Client: The target is a CBM3 domain-containing protein from Polyangium: MRYKASDTNATNAEIKPHFNVVNGSDASVSLSELTIRYYYTLEPNGSQSEVFHCDYAFVGCGKVSGAFMTTSGANADHYLQVSFSGADVLAPGQQSGEIQARYNKSDYASYDETNDYSFDPTKTSFTEWDRVTLYHNGTLVWGVEP

My starting antibody Fv is: VH: QVQLQQSRAELARPGASVKMSCKASGYIFMGFFIQWVKQRPGQALEWIGYIDPFFGETKNNQKFKDKATLTADKSSSTAYMQLSSLTSDDSAVYYCARGYSSFNYWGQGTTLTVSS VL: DIVLTQSPAILSVTPGDSVSLSCRASQSVRKHRHWYQQRSHESPRLLITYLSTRTSGIPSRFSGNGSGTDFTLNINSVETEDFGMYFCQQGLDEPTTFGGGTKLEIK

Predicted complex (target, then binder):
């Protein structure tokens, strides 16, 4: 699981985690069986309703969905869950290409990313990052949950 | 069927540079990493580095950071390796391979001979 | 760098013998442990990936196992086409590294 912080500013109205999945296993995996979790904290300012956008995906943004979930953990009370539809398959060693996710509060109130478990402003190119977790049919297969 | 076709054998003099190619077919070139491996006669395999043709990003074994330059051309589905400042120690067979952790498809190899 | 130490360096056998080739890593590489065959004048061929998974088309006489830092390639009833070089590889840590090789030769 590779990650890039597209915007490294710690205070932002729009959060832009970019993802790249590499199948590091010995079996082919359907992309629709995978989910990605990006963990953050939701500050009480502004709207508590959030909106997901796919700005670009090599597989097509029409196949990319985002949902907002609550959780508990160090520097994490929410996560963005990115999921996929369609028939795309990753062979062993195959990558997904780029996935440009973005989310914002419905009123564009600012986030503070300094306390977000998955945020790393040093990741300015796609780098393996174990604080972004990957699931295969609901089973954790990459990374460390908060 | 996955194939990696490497360029023909090279003969070079010390101090020169050579650029060898690895043409991929039978799969989506941008979706996979291309690895480069050196093997001197009768010796073990030595990893040079890889290129991620999707992003154009490379990683090199530290031993080869000033020796080997890895590139790819998405439009021709071809990976390249340039070896610079050649010495007799660079005489070897060079393989390209497709893979990430393990290398499951290999080119036929390009033999480089460096002689004065 | 993770050093892979293969043993023995040379293994002389008669066809029909069963053999085990050993590889020891200087630190854990989890299941990113792979085995290659290289016949004379050929490219390497992936035999076993992720410790124990045979690559498509590899005969069942080849198997892999291991624990900790040690891993083993087993060849049950060696056939004449099996003679050649065998290399182990770790694919977890950068730089990826190979063992020095074991030559399987006819006695």

Where do they meet?

Consultant: Numbering runs sequentially along each chain. VH 31 and 32 meet the target loop spanning A91 to Q95. VH F33, D52, F54, F55 and Y100 cover a patch including target R2, V22, F58, F126 and E128. VL Y50 and T53 face the target's G24 to D26 loop. All structures and binding effects here are predicted, not measured.

Client: What about F to Y at position 32 of VH, with Y to W at position 50 of VL?

Consultant: The predicted effect is negative. VH Y32 gains a hydrogen bond to target Q94 but leaves A91. VL W50, lacking tyrosine's hydroxyl, loses the bond to target G24's backbone. Either change could be responsible.

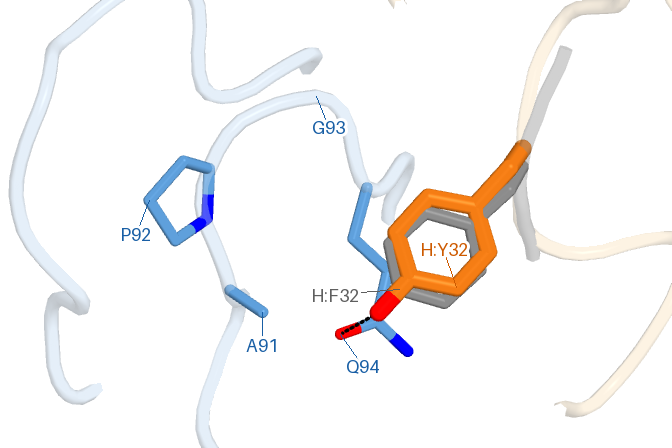
F to Y at VH position 32 near target A91 to Q94, with the old side chain gray, the new orange and the target blue. Only one of the repeated predictions is pictured each time, with dashes for its possible hydrogen bonds; the description keeps to bonds found in a majority of the models.

Client: And Y to K at VH position 100, with T to L at VL position 53?

Consultant: The pair is predicted to be harmless. VH K100 gives up target V22 and the hydrogen bond to E128, while VL L53 touches target D26 without bonding. New links from VL K31 to target D26 and VL Y50 to target S25 may compensate. The start remains the incumbent, our best design so far.

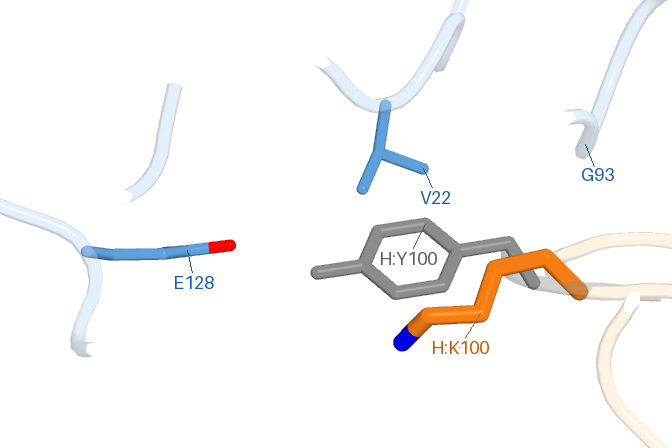
Y to K at VH position 100, with target V22, G93 and E128.

Client: What does F to Q at VH position 33 do?

Consultant: It is predicted to be very harmful. The phenyl ring rests against target R2 and V22, whereas glutamine only grazes R2, and VH F54 also slips off target Q95. This spot seems to need a broad, nonpolar face.

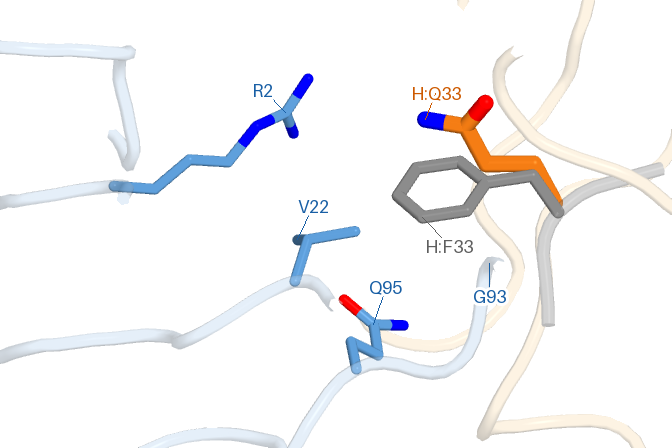
F to Q at VH position 33, beside target R2 and V22.

Client: How about Y to W at VH position 100, plus H to Y at VL position 32?

Consultant: The predicted effect is neutral, so the incumbent stays. VH W100 still covers target V22 but drops the hydrogen bond to E128, suggesting that bond is dispensable. VL 32 only skims target G24 either way.

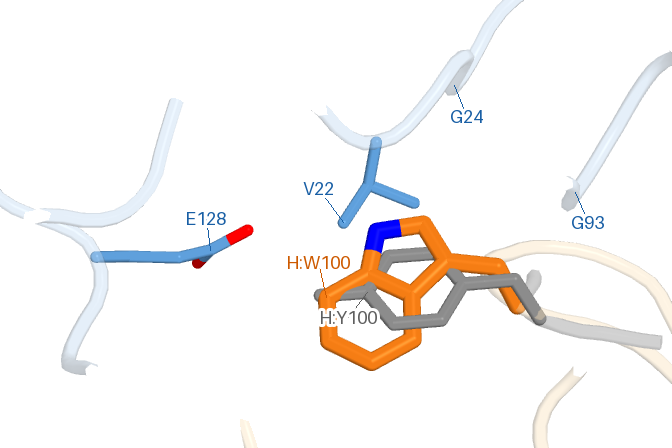
Y to W at VH position 100, near target V22 and E128.

Client: Suppose VH takes F to A at position 33 and Y to P at position 100?

Consultant: The predicted effect is strongly negative. The antibody cannot be placed reliably, so its new contacts are unknown. The rings that lay against target V22 are gone, and proline may also distort its loop.

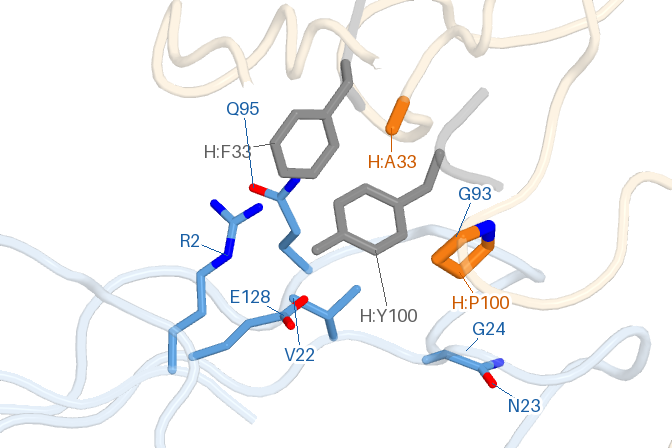
F to A at VH position 33 and Y to P at position 100, with target R2, V22 and E128.

Client: And G to A at VH position 31, with F to S at position 32?

Consultant: Together they are predicted to be very harmful. VH A31 keeps the backbone hydrogen bond to target Q95, but VH S32 hardly reaches the loop where phenylalanine covered target A91, G93 and Q94. That lost packing is the likelier cause, though the changes aren't separated.

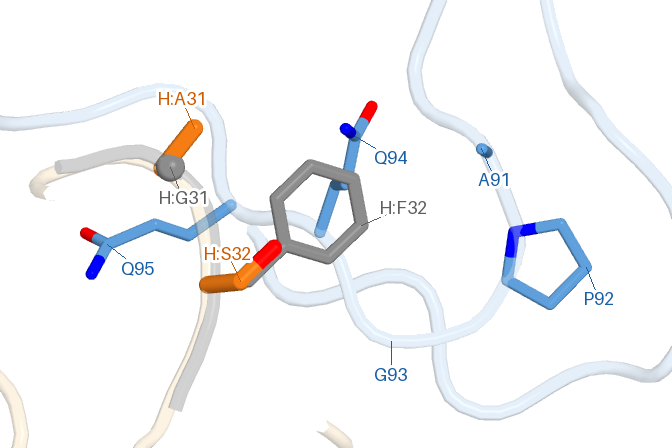
G to A at VH position 31 and F to S at position 32, along target A91 to Q95.

Client: What about F to L at VH position 33?

Consultant: Its predicted effect is strongly negative. Leucine holds neither target R2 nor V22, and VH F54 loses target Q95, although VH M30 picks up contacts. Hydrophobicity alone appears insufficient without the ring's reach and flat shape.

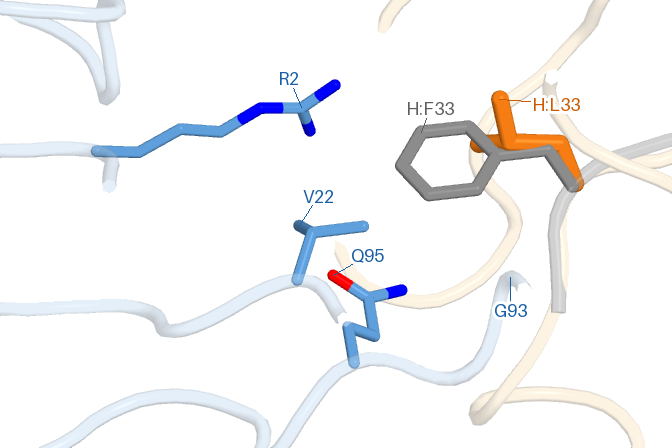
F to L at VH position 33, beside target R2 and V22.

Client: And F to D at VH position 55?

Consultant: That is predicted to be harmful. Phenylalanine lies against target N20, E98 and F126, while aspartate merely brushes F126. A small acid probably suits neither that aromatic neighbour nor acidic E98. A new hydrogen bond from VH E57 to target S125 doesn't make up the difference.

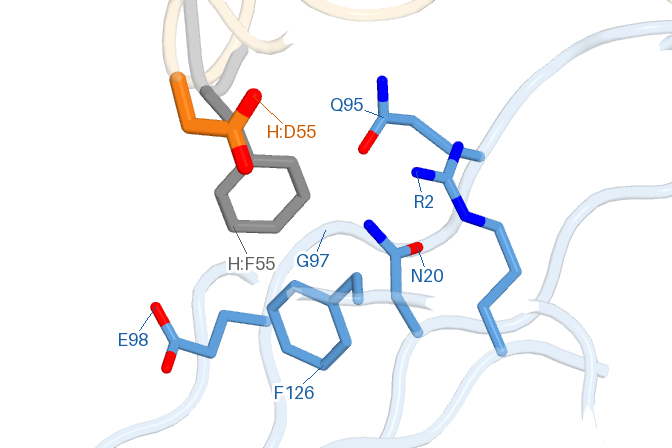
F to D at VH position 55, with target N20, E98 and F126.

Client: How does S to R at VH position 102 fare with Y to H at VL position 50?

Consultant: The predicted effect is positive, and this design becomes the incumbent. Where serine had no stable contact, VH R102 hydrogen-bonds to the backbone of target G24 and S25 and forms a salt bridge with D26. VL H50 trades tyrosine's contacts on that loop for a hydrogen bond to target D26, and VL T49 replaces T53 as another partner. An acidic loop with available backbone plausibly suits these donors, but neither change earns sole credit.

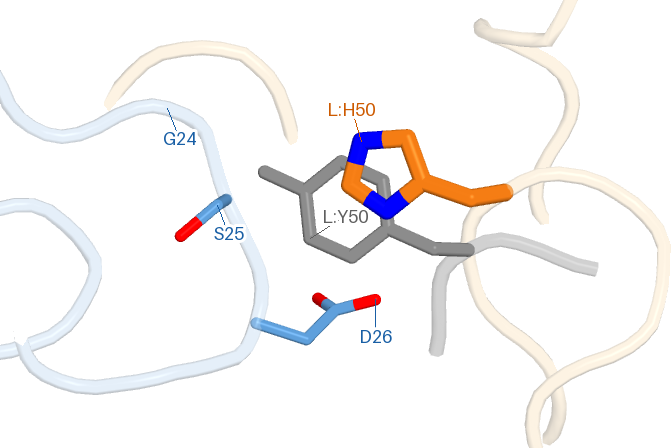
Y to H at VL position 50, facing target G24, S25 and D26.

Client: From there, what about M to I at VH position 30 and F to Y at position 32?

Consultant: They are predicted to be harmless, but aren't kept. VH 30 goes from grazing target Q95 to resting against F58, while VH Y32 loses target A91. Gain and loss may cancel.

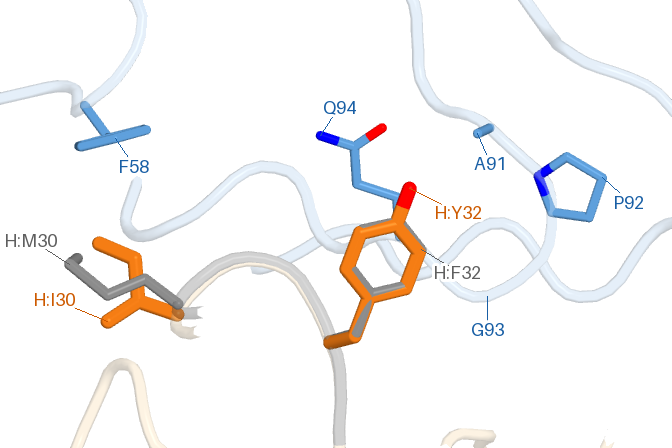
M to I at VH position 30 and F to Y at position 32, with target F58, A91 and Q94.

Client: And M to L at VH position 30, with E to R at position 57?

Consultant: Here the predicted effect is negative. VH L30 still only skims target Q95, and VH R57 turns a glancing contact with target S125 into packing and a hydrogen bond. These contacts don't explain the decline.

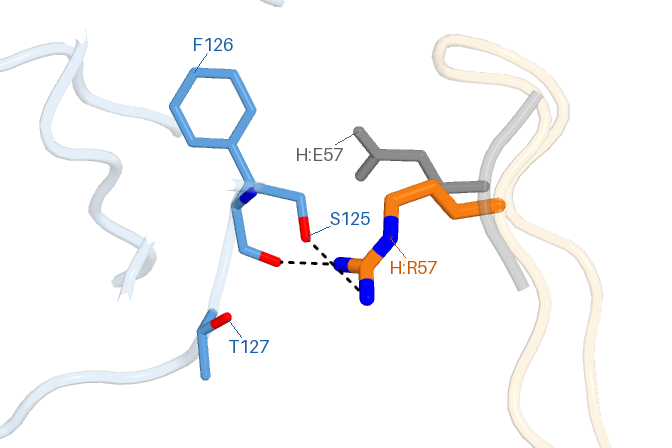
E to R at VH position 57, near target S125, F126 and T127.

Client: What happens with F to S at VH position 33 and D to S at position 52?

Consultant: The combination is predicted to be very harmful, and no dependable binding arrangement emerges. Serines presumably replace neither the ring against target R2 and V22 nor the aspartate that pairs with R2's charge and bonds to Q95.

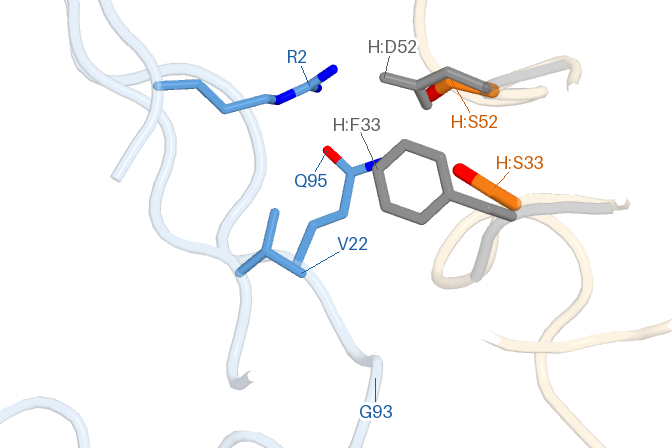
F to S at VH position 33 and D to S at position 52, overlaid on the incumbent's pose near target R2, V22 and Q95.

Client: How about F to H at VH position 33, with F to N at position 54?

Consultant: The predicted effect is strongly negative. VH H33 loses target V22 and barely reaches R2. VH N54 only brushes target F58, Q95 and G97, which phenylalanine covered. Smaller, more polar side chains seem to fill this patch poorly, though the blame can't be divided.

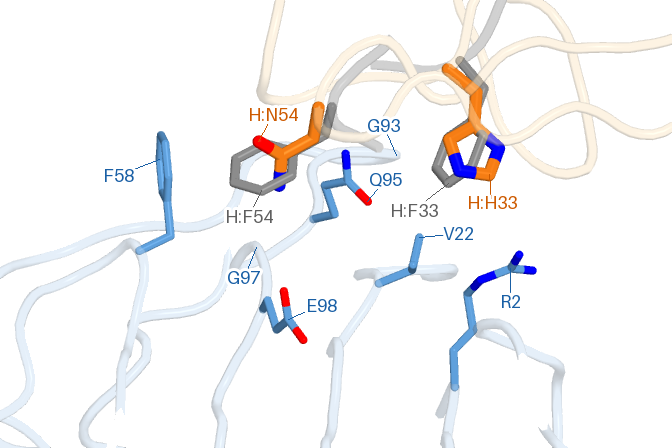
F to H at VH position 33 and F to N at position 54, with target R2, V22, F58 and Q95.

Client: And P to T at VL position 95?

Consultant: It is predicted to be helpful, and joins the incumbent. Neither residue contacts the target steadily, but VL E94 and VH E57 gain salt bridges to target R2. Removing proline may let the loop settle differently, although VL D93 also approaches the like-charged target E128.

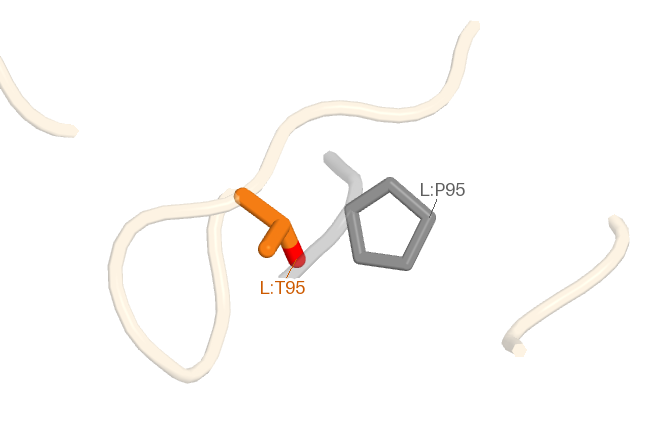
P to T at VL position 95, with no target residue near enough to draw.

Client: What about G to L at VH position 31, with K to N at VL position 31?

Consultant: The predicted effect is positive, and both are kept. VH L31 retains the backbone bond to target Q95 and adds packing against F58 and Q94. VL 31 has no stable contact before or after. Leucine filling empty space is the plausible explanation, but it isn't tested alone.

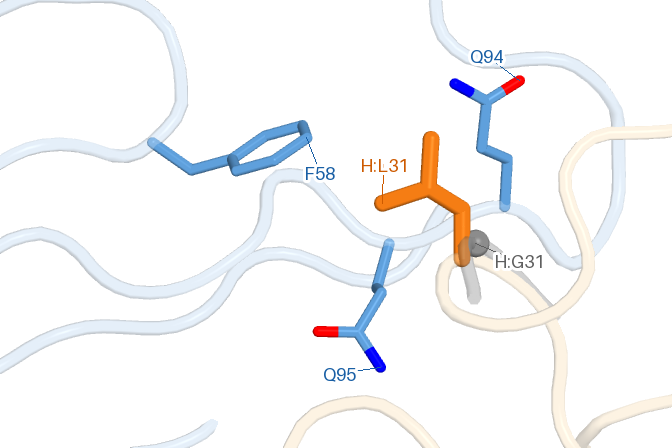
G to L at VH position 31, with target F58, Q94 and Q95.

Client: Which design is best overall?

Consultant: This incumbent, predicted to be far better than the start. It carries VH L31 and R102 with VL N31, H50 and T95: VH: QVQLQQSRAELARPGASVKMSCKASGYIFMLFFIQWVKQRPGQALEWIGYIDPFFGETKNNQKFKDKATLTADKSSSTAYMQLSSLTSDDSAVYYCARGYSRFNYWGQGTTLTVSS VL: DIVLTQSPAILSVTPGDSVSLSCRASQSVRNHRHWYQQRSHESPRLLITHLSTRTSGIPSRFSGNGSGTDFTLNINSVETEDFGMYFCQQGLDETTTFGGGTKLEIK

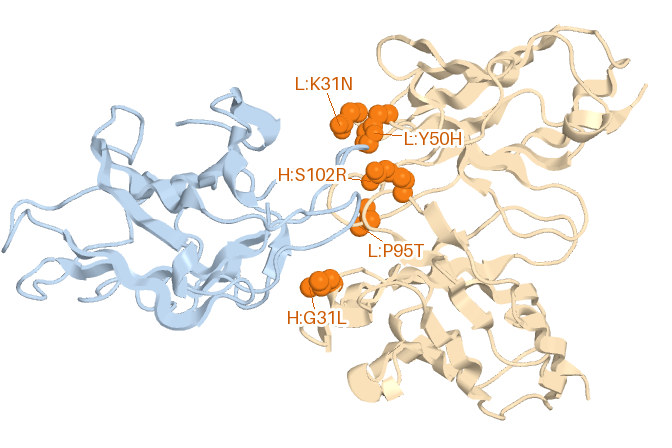
The final complex, with the target pale blue, the binder pale orange and side chains differing from the start as orange spheres.

Client: So what does this target want?

Consultant: The predictions favor an aromatic VH core: F33 against target R2 and V22, F54 against target F58 and Q95, F55 against target F126, and a ring at 32 along target G93 and Q94. VH 100 appears more tolerant, accepting lysine or tryptophan in paired changes.

Around that core, they favor acids at VH 52 and VL 94 for target R2, and donors such as VH R102 and VL H50 for the target's D26 loop. The favored design also has leucine at VH 31 beside target F58, and threonine rather than proline at VL 95. Avoid trading the core rings for small or polar side chains, above all at VH 33, where even leucine is predicted to be very harmful.